Designing a helical minibinder against the toxin RelE

The surface this minibinder covers on RelE, an addiction module toxin from Actinomycetes, centres on a short helix with exposed hydrophobic side chains among acidic and polar ones. Patches of arginine and glutamate flank it. The binder has 77 residues and meets this surface with three helices. All structures and binding effects here come from a prediction model, with no lab measurement behind them.

Target sequence: MPYIIEIMDGERYTIEIEPEVCLWLENIPAHHYVIAEQKVDRLAENATTLGEPYTRHLGGRLRELRFHLDGNAQRITYWVAPGRRIVLLPVFRKTRMRETAEVERAHAAQAACEARHVPAAEHAVYSRDIKEELR

Starting binder: MSFQESLRETAREQARFIRRYARKHGADPKLVRKFLRLLRKFAKAKNKREAWRVVRQAAKVVRRIQRKVAAREAREQ

In silico complex, binder last:
Amino acid sequence: MPYIIEIMDGERYTIEIEPEVCLWLENIPAHHYVIAEQKVDRLAENATTLGEPYTRHLGGRLRELRFHLDGNAQRITYWVAPGRRIVLLPVFRKTRMRETAEVERAHAAQAACEARHVPAAEHAVYSRDIKEELR
Amino acid sequence: MSFQESLRETAREQARFIRRYARKHGADPKLVRKFLRLLRKFAKAKNKREAWRVVRQAAKVVRRIQRKVAAREAREQ
Repeated sequence: MPYIIEIMDGERYTIEIEPEVCLWLENIPAHHYVIAEQKVDRLAENATTLGEPYTRHLGGRLRELRFHLDGNAQRITYWVAPGRRIVLLPVFRKTRMRETAEVERAHAAQAACEARHVPAAEHAVYSRDIKEELR
Repeated sequence: MSFQESLRETAREQARFIRRYARKHGADPKLVRKFLRLLRKFAKAKNKREAWRVVRQAAKVVRRIQRKVAAREAREQ
């Protein structure tokens, strides 16, 4: 069962993902997944204090988590939702030619997510068992 | 950008990734074609519930692709 979304005492935020993020997390190699999971976990533990260069505000309620996968700049967009929740939005690899379009896509996804009253069942807590993949 | 357009863009990105992965690692072409068909279905999902159903199917296929590649590469070491 996925971990239920609750308001928890302490500093950790609940991470929720959109289907696009799940598809990406399943498709990336195991060694990239380990890095991405560590970065997201750090964000969950330090949601209000983790700033540049690890995160960046993109305007409105949209933020991005920043890291590298094998030397390629990677971005996971997200927003901080009521109830100590972080919702991960579309992921993109940073390139000069596509960054504006990807930021606009993330704004649209955030706005759609915020406008819906559909419950957390459309978001999931995610884990991938990678031990055998790494051997 | 609409819901459908966002899914379509994500599907395009993941298709490019899996094709690059398959060229680099020699992935099973039958499974790669199946995954690509699921990405097209994902791009056409009418709501998030349908999108999630397709993602779960696609995840099973990509895990099999990656496990087969890993098993082969381990034997070649």

Residues belong to the binder unless marked as the target's. Each mutant is made from, and compared with, the working design, meaning the best sequence so far.

1. The first mutant combines T to I at position 10, F to L at position 42 and W to F at position 52. Computed binding goes down sharply. In the starting design, T10 hydrogen bonds to target R105, F42 covers target P19, E20 and L23, and W52 lies against target I17 to P19, C22 and E122 to A124. The mutant loses a hydroxyl and shrinks two large side chains. It cannot be placed reliably on the target, and this result alone does not separate the three effects.

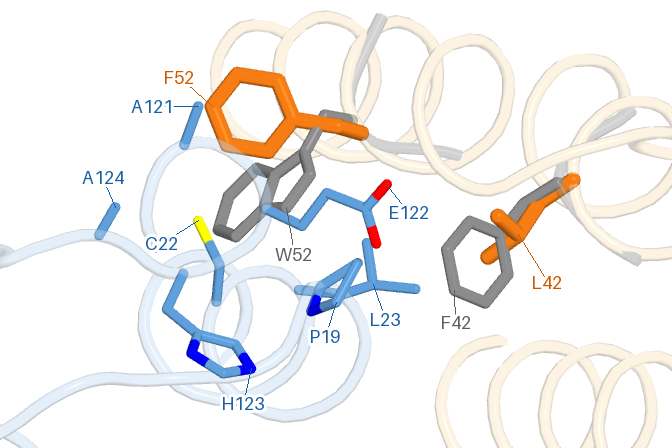
W52F and F42L laid onto the earlier pose near target P19, C22, L23 and A121 to A124, with old side chains gray, new ones orange and target residues blue. Dashes in these pictures mark polar contacts in a single prediction; the text follows the consensus of the predictions, so the two can differ.

2. F to L at position 42, in helix 2, is now made alone, and it ranks far lower than the starting design. Leucine is still hydrophobic, yet without the ring over target P19, E20 and L23, no dependable binding mode emerges. The site probably needs the size or flat face of an aromatic side chain. This substitution would be enough to account for the previous result.

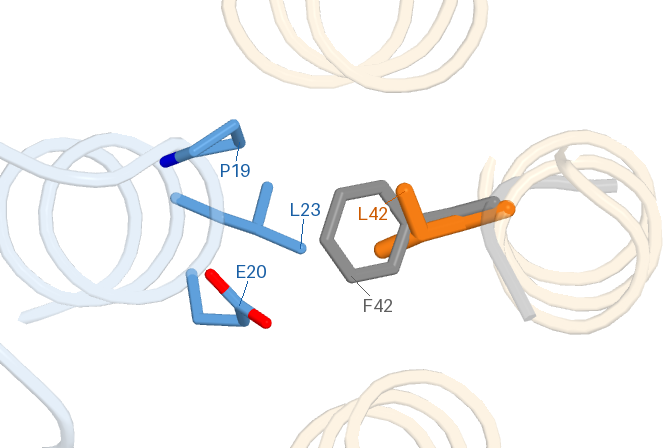
F42L beside target P19, E20 and L23.

3. Together, M to Q at position 1, E to Y at position 13 and V to D at position 62 are predicted to impair binding severely. M1 originally rests on target R105, E13 forms a salt bridge with that arginine, and V62 touches target E26 and N27. An aspartate next to target E26 could be repelled, but the mutant's placement is too uncertain to show this, and any of the three may be responsible.

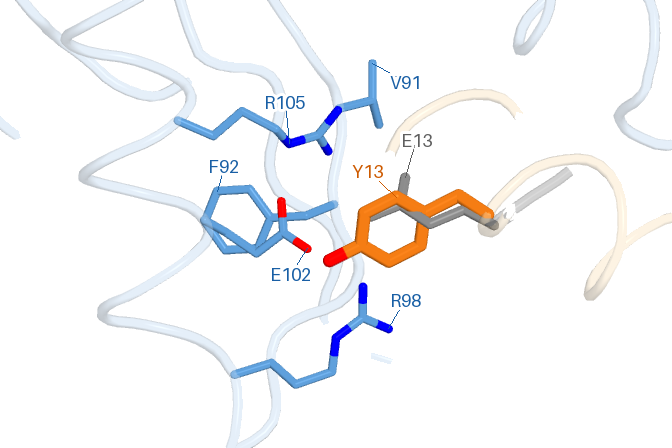
E13Y laid onto the earlier pose near target R98, E102 and R105.

4. With Q to H at position 66, in helix 3, computed binding goes up by a wide margin. Glutamine hydrogen bonds to the backbone of target N27 and I28 and to target R128. Histidine keeps the bonds to target N27 and R128, adds one to target E133, and packs against target N27 and E133. A rigid ring that can both donate and accept hydrogen bonds seems well suited to bridging these polar groups. This mutant becomes the working design.

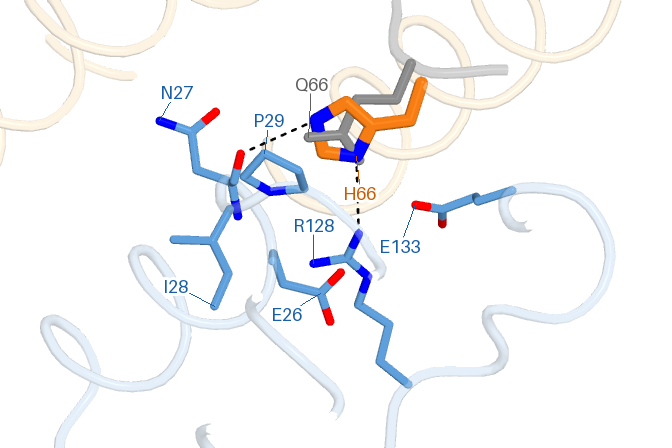
Q66H among target N27, I28, R128 and E133.

5. E to Q at position 13, in helix 1, is predicted to improve binding. The glutamate has salt bridges with target R98 and R105, but it also sits close to the negative charge of target E102. Glutamine gives up both bridges and hydrogen bonds to target E102. Turning that repulsion into a hydrogen bond apparently outweighs the lost ion pairs, and Q13 is carried forward.

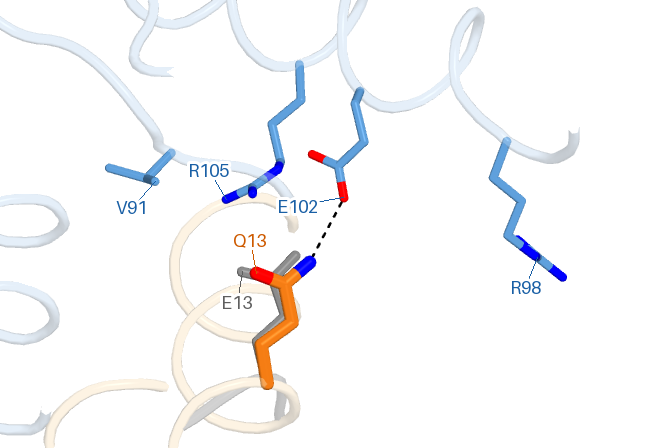
E13Q with target R98, E102 and R105.

6. Changing V to F at position 55, in helix 3, gives a mutant that underperforms in silico. Valine fits against target P19, C22 and L23, whereas phenylalanine leaves the proline and reaches toward target E26. The ring is probably too bulky for this spot, trading a snug hydrophobic contact for an acidic neighbour. V55 stays.

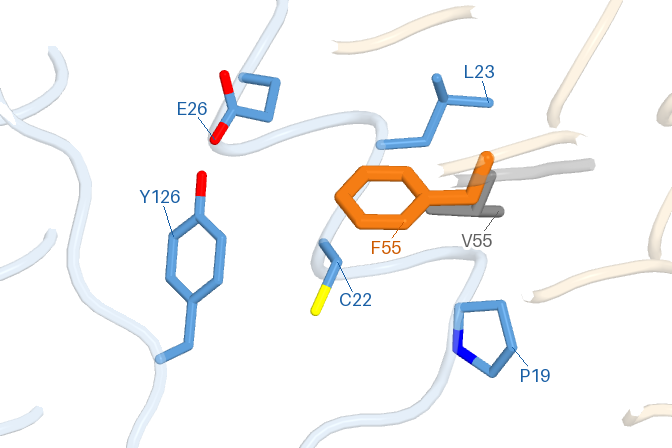
V55F against target P19, C22, L23 and E26.

7. T to S at position 10, in helix 1, leaves computed binding about level. Serine still touches target E20 but lacks threonine's hydrogen bonds to target E20 and R105, and a backbone hydrogen bond between S6 and target R105 also disappears. These bonds may add little net stability, since water can satisfy the same groups. The working design keeps threonine.

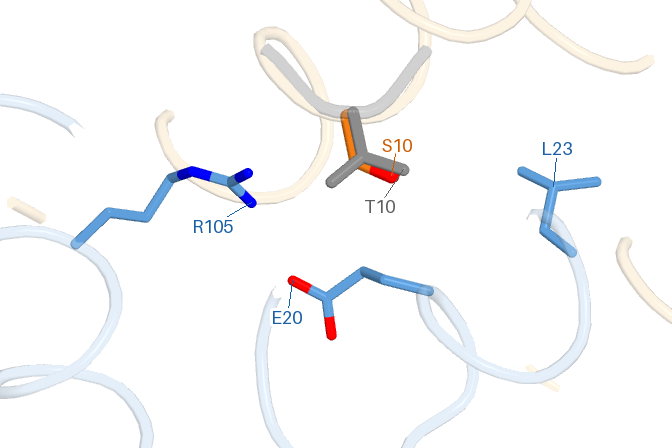
T10S near target E20, L23 and R105.

8. The mutant with F to T at position 35, in helix 2, ranks about the same and is not adopted. Phenylalanine lies on target L23 and N27, while threonine makes no lasting contact. Q14, V62 and H66 each lose an interaction with target E26 or N27, but I18 now meets target N27 and H66 bonds to the backbone of target E26. This rearrangement may compensate for the missing ring.

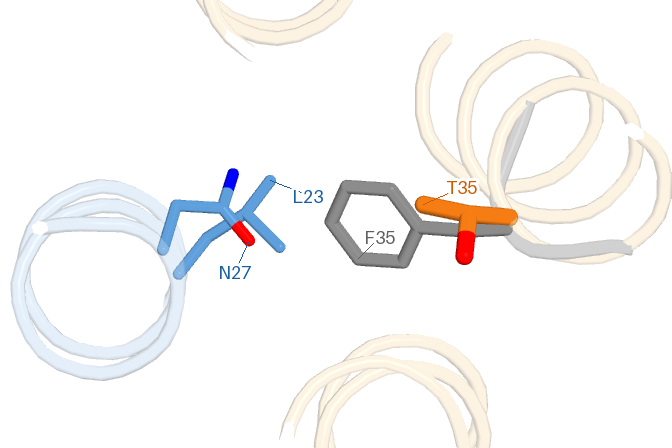
F35T beside target L23 and N27.

9. Next come M to G at position 1, A to F at position 51 and Q to N at position 77. The mutant underperforms badly in silico and has no trustworthy pose. Beforehand, M1 touches target R105, A51 sits against target P19, and Q77 has no stable partner. Crowding of the proline by a large ring is a plausible cause, although that substitution is never tested alone.

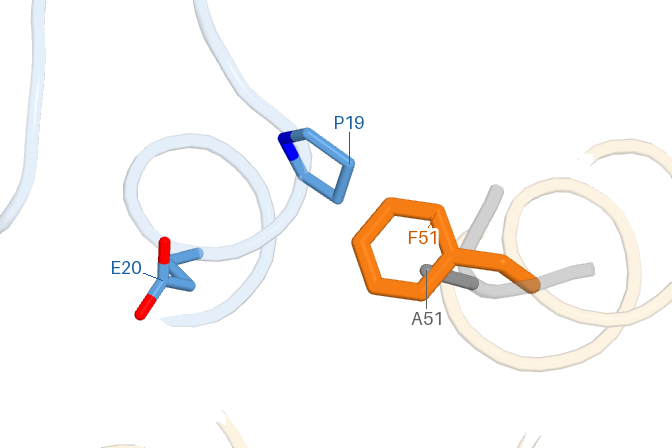
A51F laid onto the earlier pose next to target P19 and E20.

10. A to M at position 74, near the end of helix 3, is predicted to make little difference. Alanine only grazes target R135, and the longer methionine packs against it. That arginine is the last residue of the target chain and may be too mobile to offer much. A74 is retained.

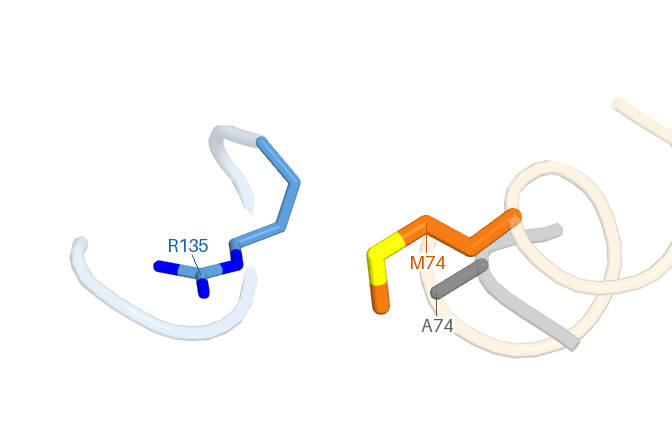
A74M beside target R135.

11. Computed binding holds steady with R to Y at position 56, in helix 3. Neither side chain engages the target consistently, which probably explains why exchanging a charge for an aromatic ring matters so little. The working design is unchanged.

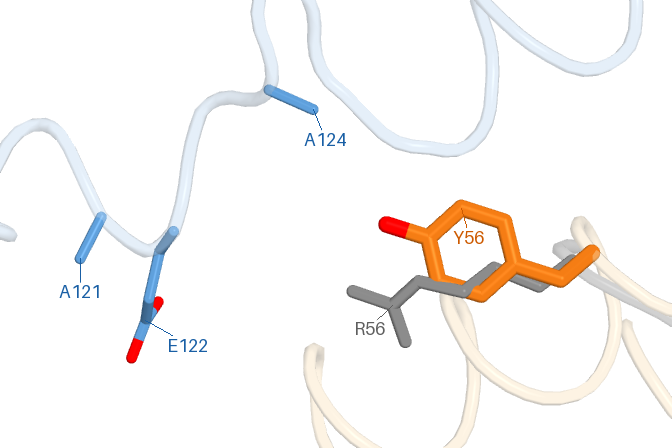
R56Y with target A121, E122 and A124.

12. S to K at position 6, in helix 1, ranks lower. Serine hydrogen bonds to target E20 and R105, whereas lysine merely brushes the glutamate. The bonds from T10 to target R105 and from Q13 to target E102 vanish too. A long, positive side chain beside target R105 seems to unsettle the surrounding polar network, so S6 stays.

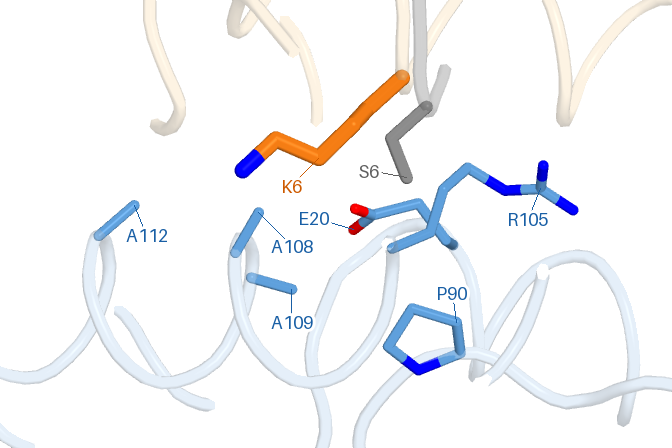
S6K near target E20, R105 and A108.

13. W to V at position 52, in helix 3, is predicted to impair binding. Tryptophan spans target I17, E18, P19 and C22. Valine keeps only the proline from that set and picks up target H123. It most likely cannot replace the broad surface of the indole, and W52 is kept.

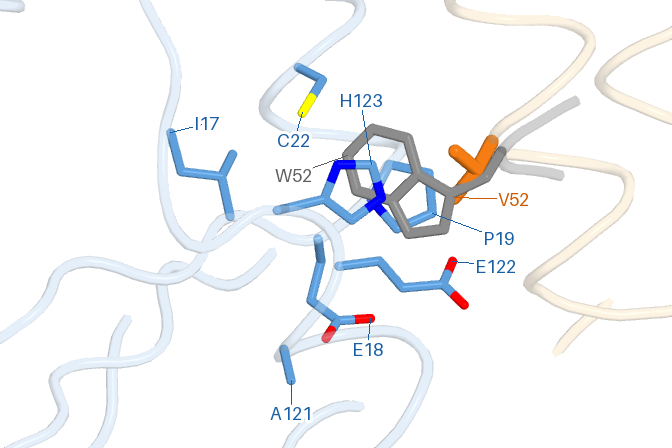
W52V with target I17, E18, P19, C22 and H123.

14. Three substitutions arrive together in helix 3: K to N at position 48, V to L at position 62 and H to D at position 66. Computed binding goes down steeply, and the complex is no longer modelled with confidence. The mutant removes the lysine that pairs with target E18, enlarges the side chain against target E26 and N27, and puts an acid where histidine meets target E133. Both charge changes look unfavorable beside glutamates, but the blame cannot be assigned.

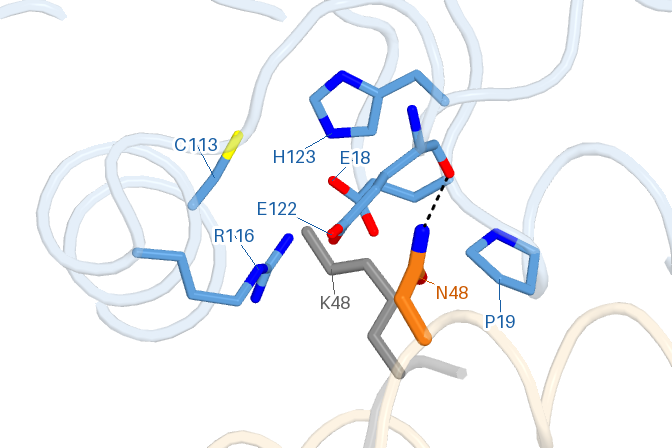
K48N near target E18, P19 and R116.

15. R to Q at position 63, in helix 3, ranks level with the working design. The salt bridge to target E26 becomes a hydrogen bond to the same residue, suggesting that a neutral donor serves about as well as a charged one. R63 remains.

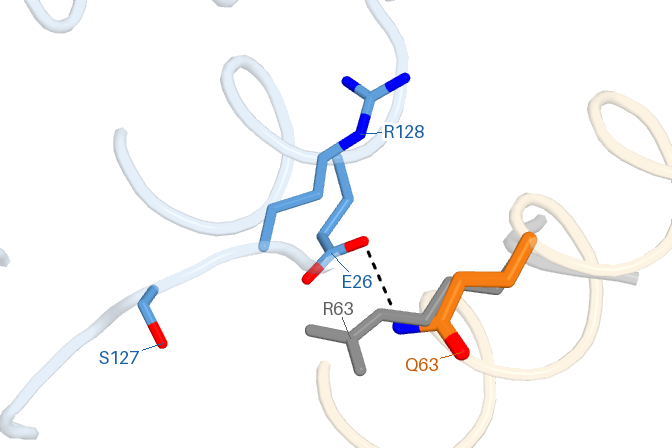
R63Q with target E26, S127 and R128.

16. This mutant carries T to S at position 10, F to I at position 17 and R to K at position 67. It outperforms the working design in silico, and all three substitutions are carried forward. Serine again touches target E20 without threonine's hydrogen bonds. In helix 1, isoleucine keeps phenylalanine's contacts with target N27 and I28 but not P29. In helix 3, lysine hardly reaches target E132, with which arginine forms a salt bridge. Q14 gains a bond to the backbone of target E20, while S6 and L7 lose contacts with that residue. Being mostly losses, these changes do not readily explain the gain. T10S alone is neutral, which points to the other substitutions or to the combination.

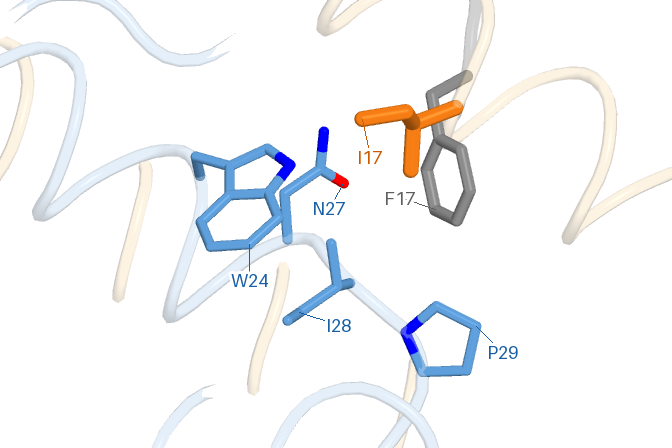
F17I beside target W24, N27, I28 and P29.

17. V to S at position 62, in helix 3, has no clear effect on computed binding. Valine's packing against target E26 and N27 gives way to a hydrogen bond with the backbone of target E26. The exchange appears roughly even, and V62 stays.

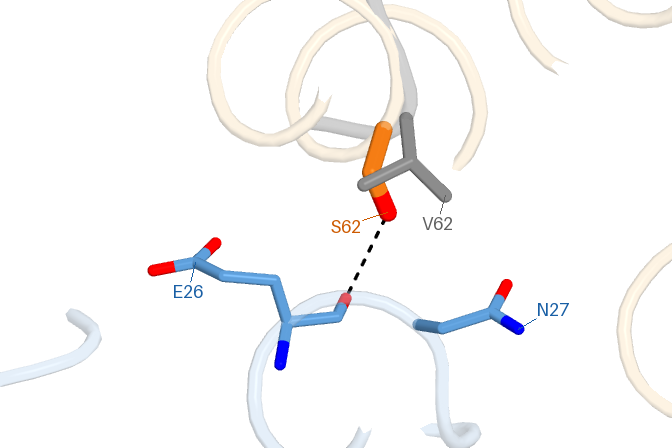
V62S next to target E26 and N27.

18. With F to Y at position 42, the mutant performs about equally in silico and is not adopted. Tyrosine keeps the contact with target L23 but loses those with target P19 and E20. Set against the leucine result in the starting design, this suggests that having an aromatic ring matters more than preserving each of its contacts.

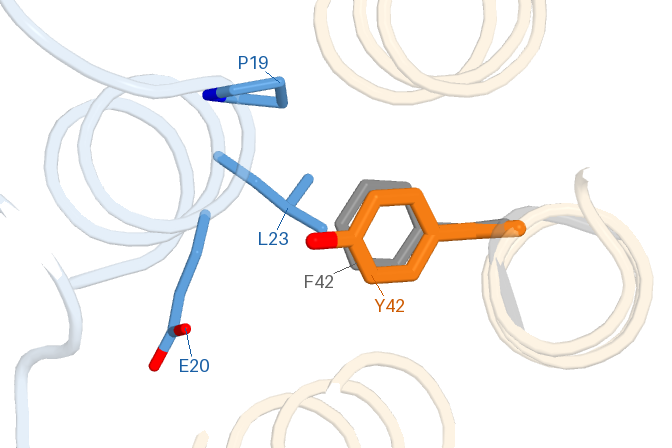
F42Y beside target P19, E20 and L23.

19. Combining F to Y at position 35, L to K at position 39 and A to L at position 70 gives a mutant that ranks far lower. In the working design, F35 and L39 both cover target L23, and A70 rests on target E133. The mutant adopts a different pose in which none of the new side chains holds a contact. Placing lysine's charge against target L23 is a reasonable suspect, but the other substitutions cannot be excluded.

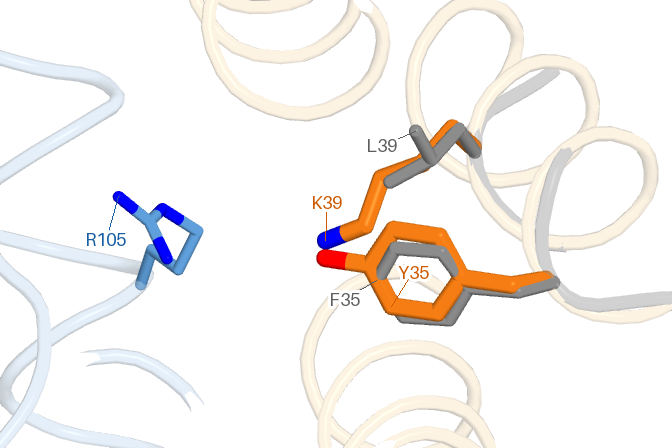
F35Y and L39K with target R105, the old binder laid onto the new pose.

The best design overall is mutant 16, which ranks far higher than the start and has a confidently predicted interface. It carries T10S, E13Q, F17I, Q66H and R67K.

Final binder: MSFQESLRESARQQARIIRRYARKHGADPKLVRKFLRLLRKFAKAKNKREAWRVVRQAAKVVRRIHKKVAAREAREQ

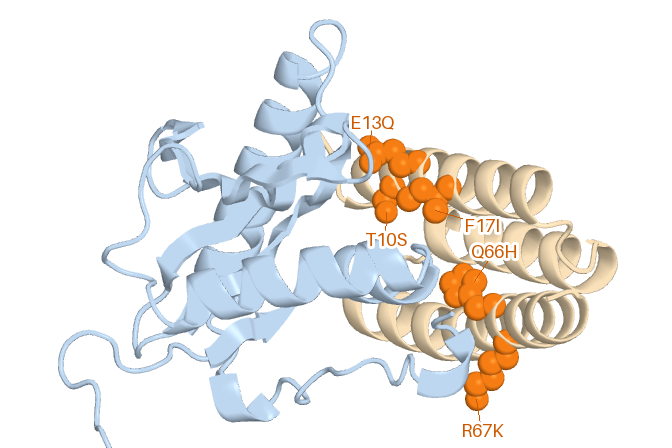
The final complex, with the target pale blue, the binder pale orange and the side chains that differ from the start as orange spheres.

For this target, the predictions favor well-fitted hydrophobic cover over its P19, C22 and L23. That means an aromatic ring at binder position 42, a broad tryptophan at 52 and a compact valine at 55, with L39 and A51 alongside. On the charged flanks they favor versatile hydrogen bonding groups: histidine at 66 between target N27, R128 and E133, neutral glutamine at 13 beside target E102, and a small serine at 6 against target R105.

Positions 10, 35, 56, 62, 63 and 74 each tolerate the single substitution tried, with no predicted gain. The changes to avoid are leucine at 42, a small side chain at 52, a bulky ring at 55 and lysine at 6. With less certainty, because the evidence comes from combined substitutions, the predictions also argue against bulk at 51, a charge at 39, and acids at 62 or 66 near the target's glutamates.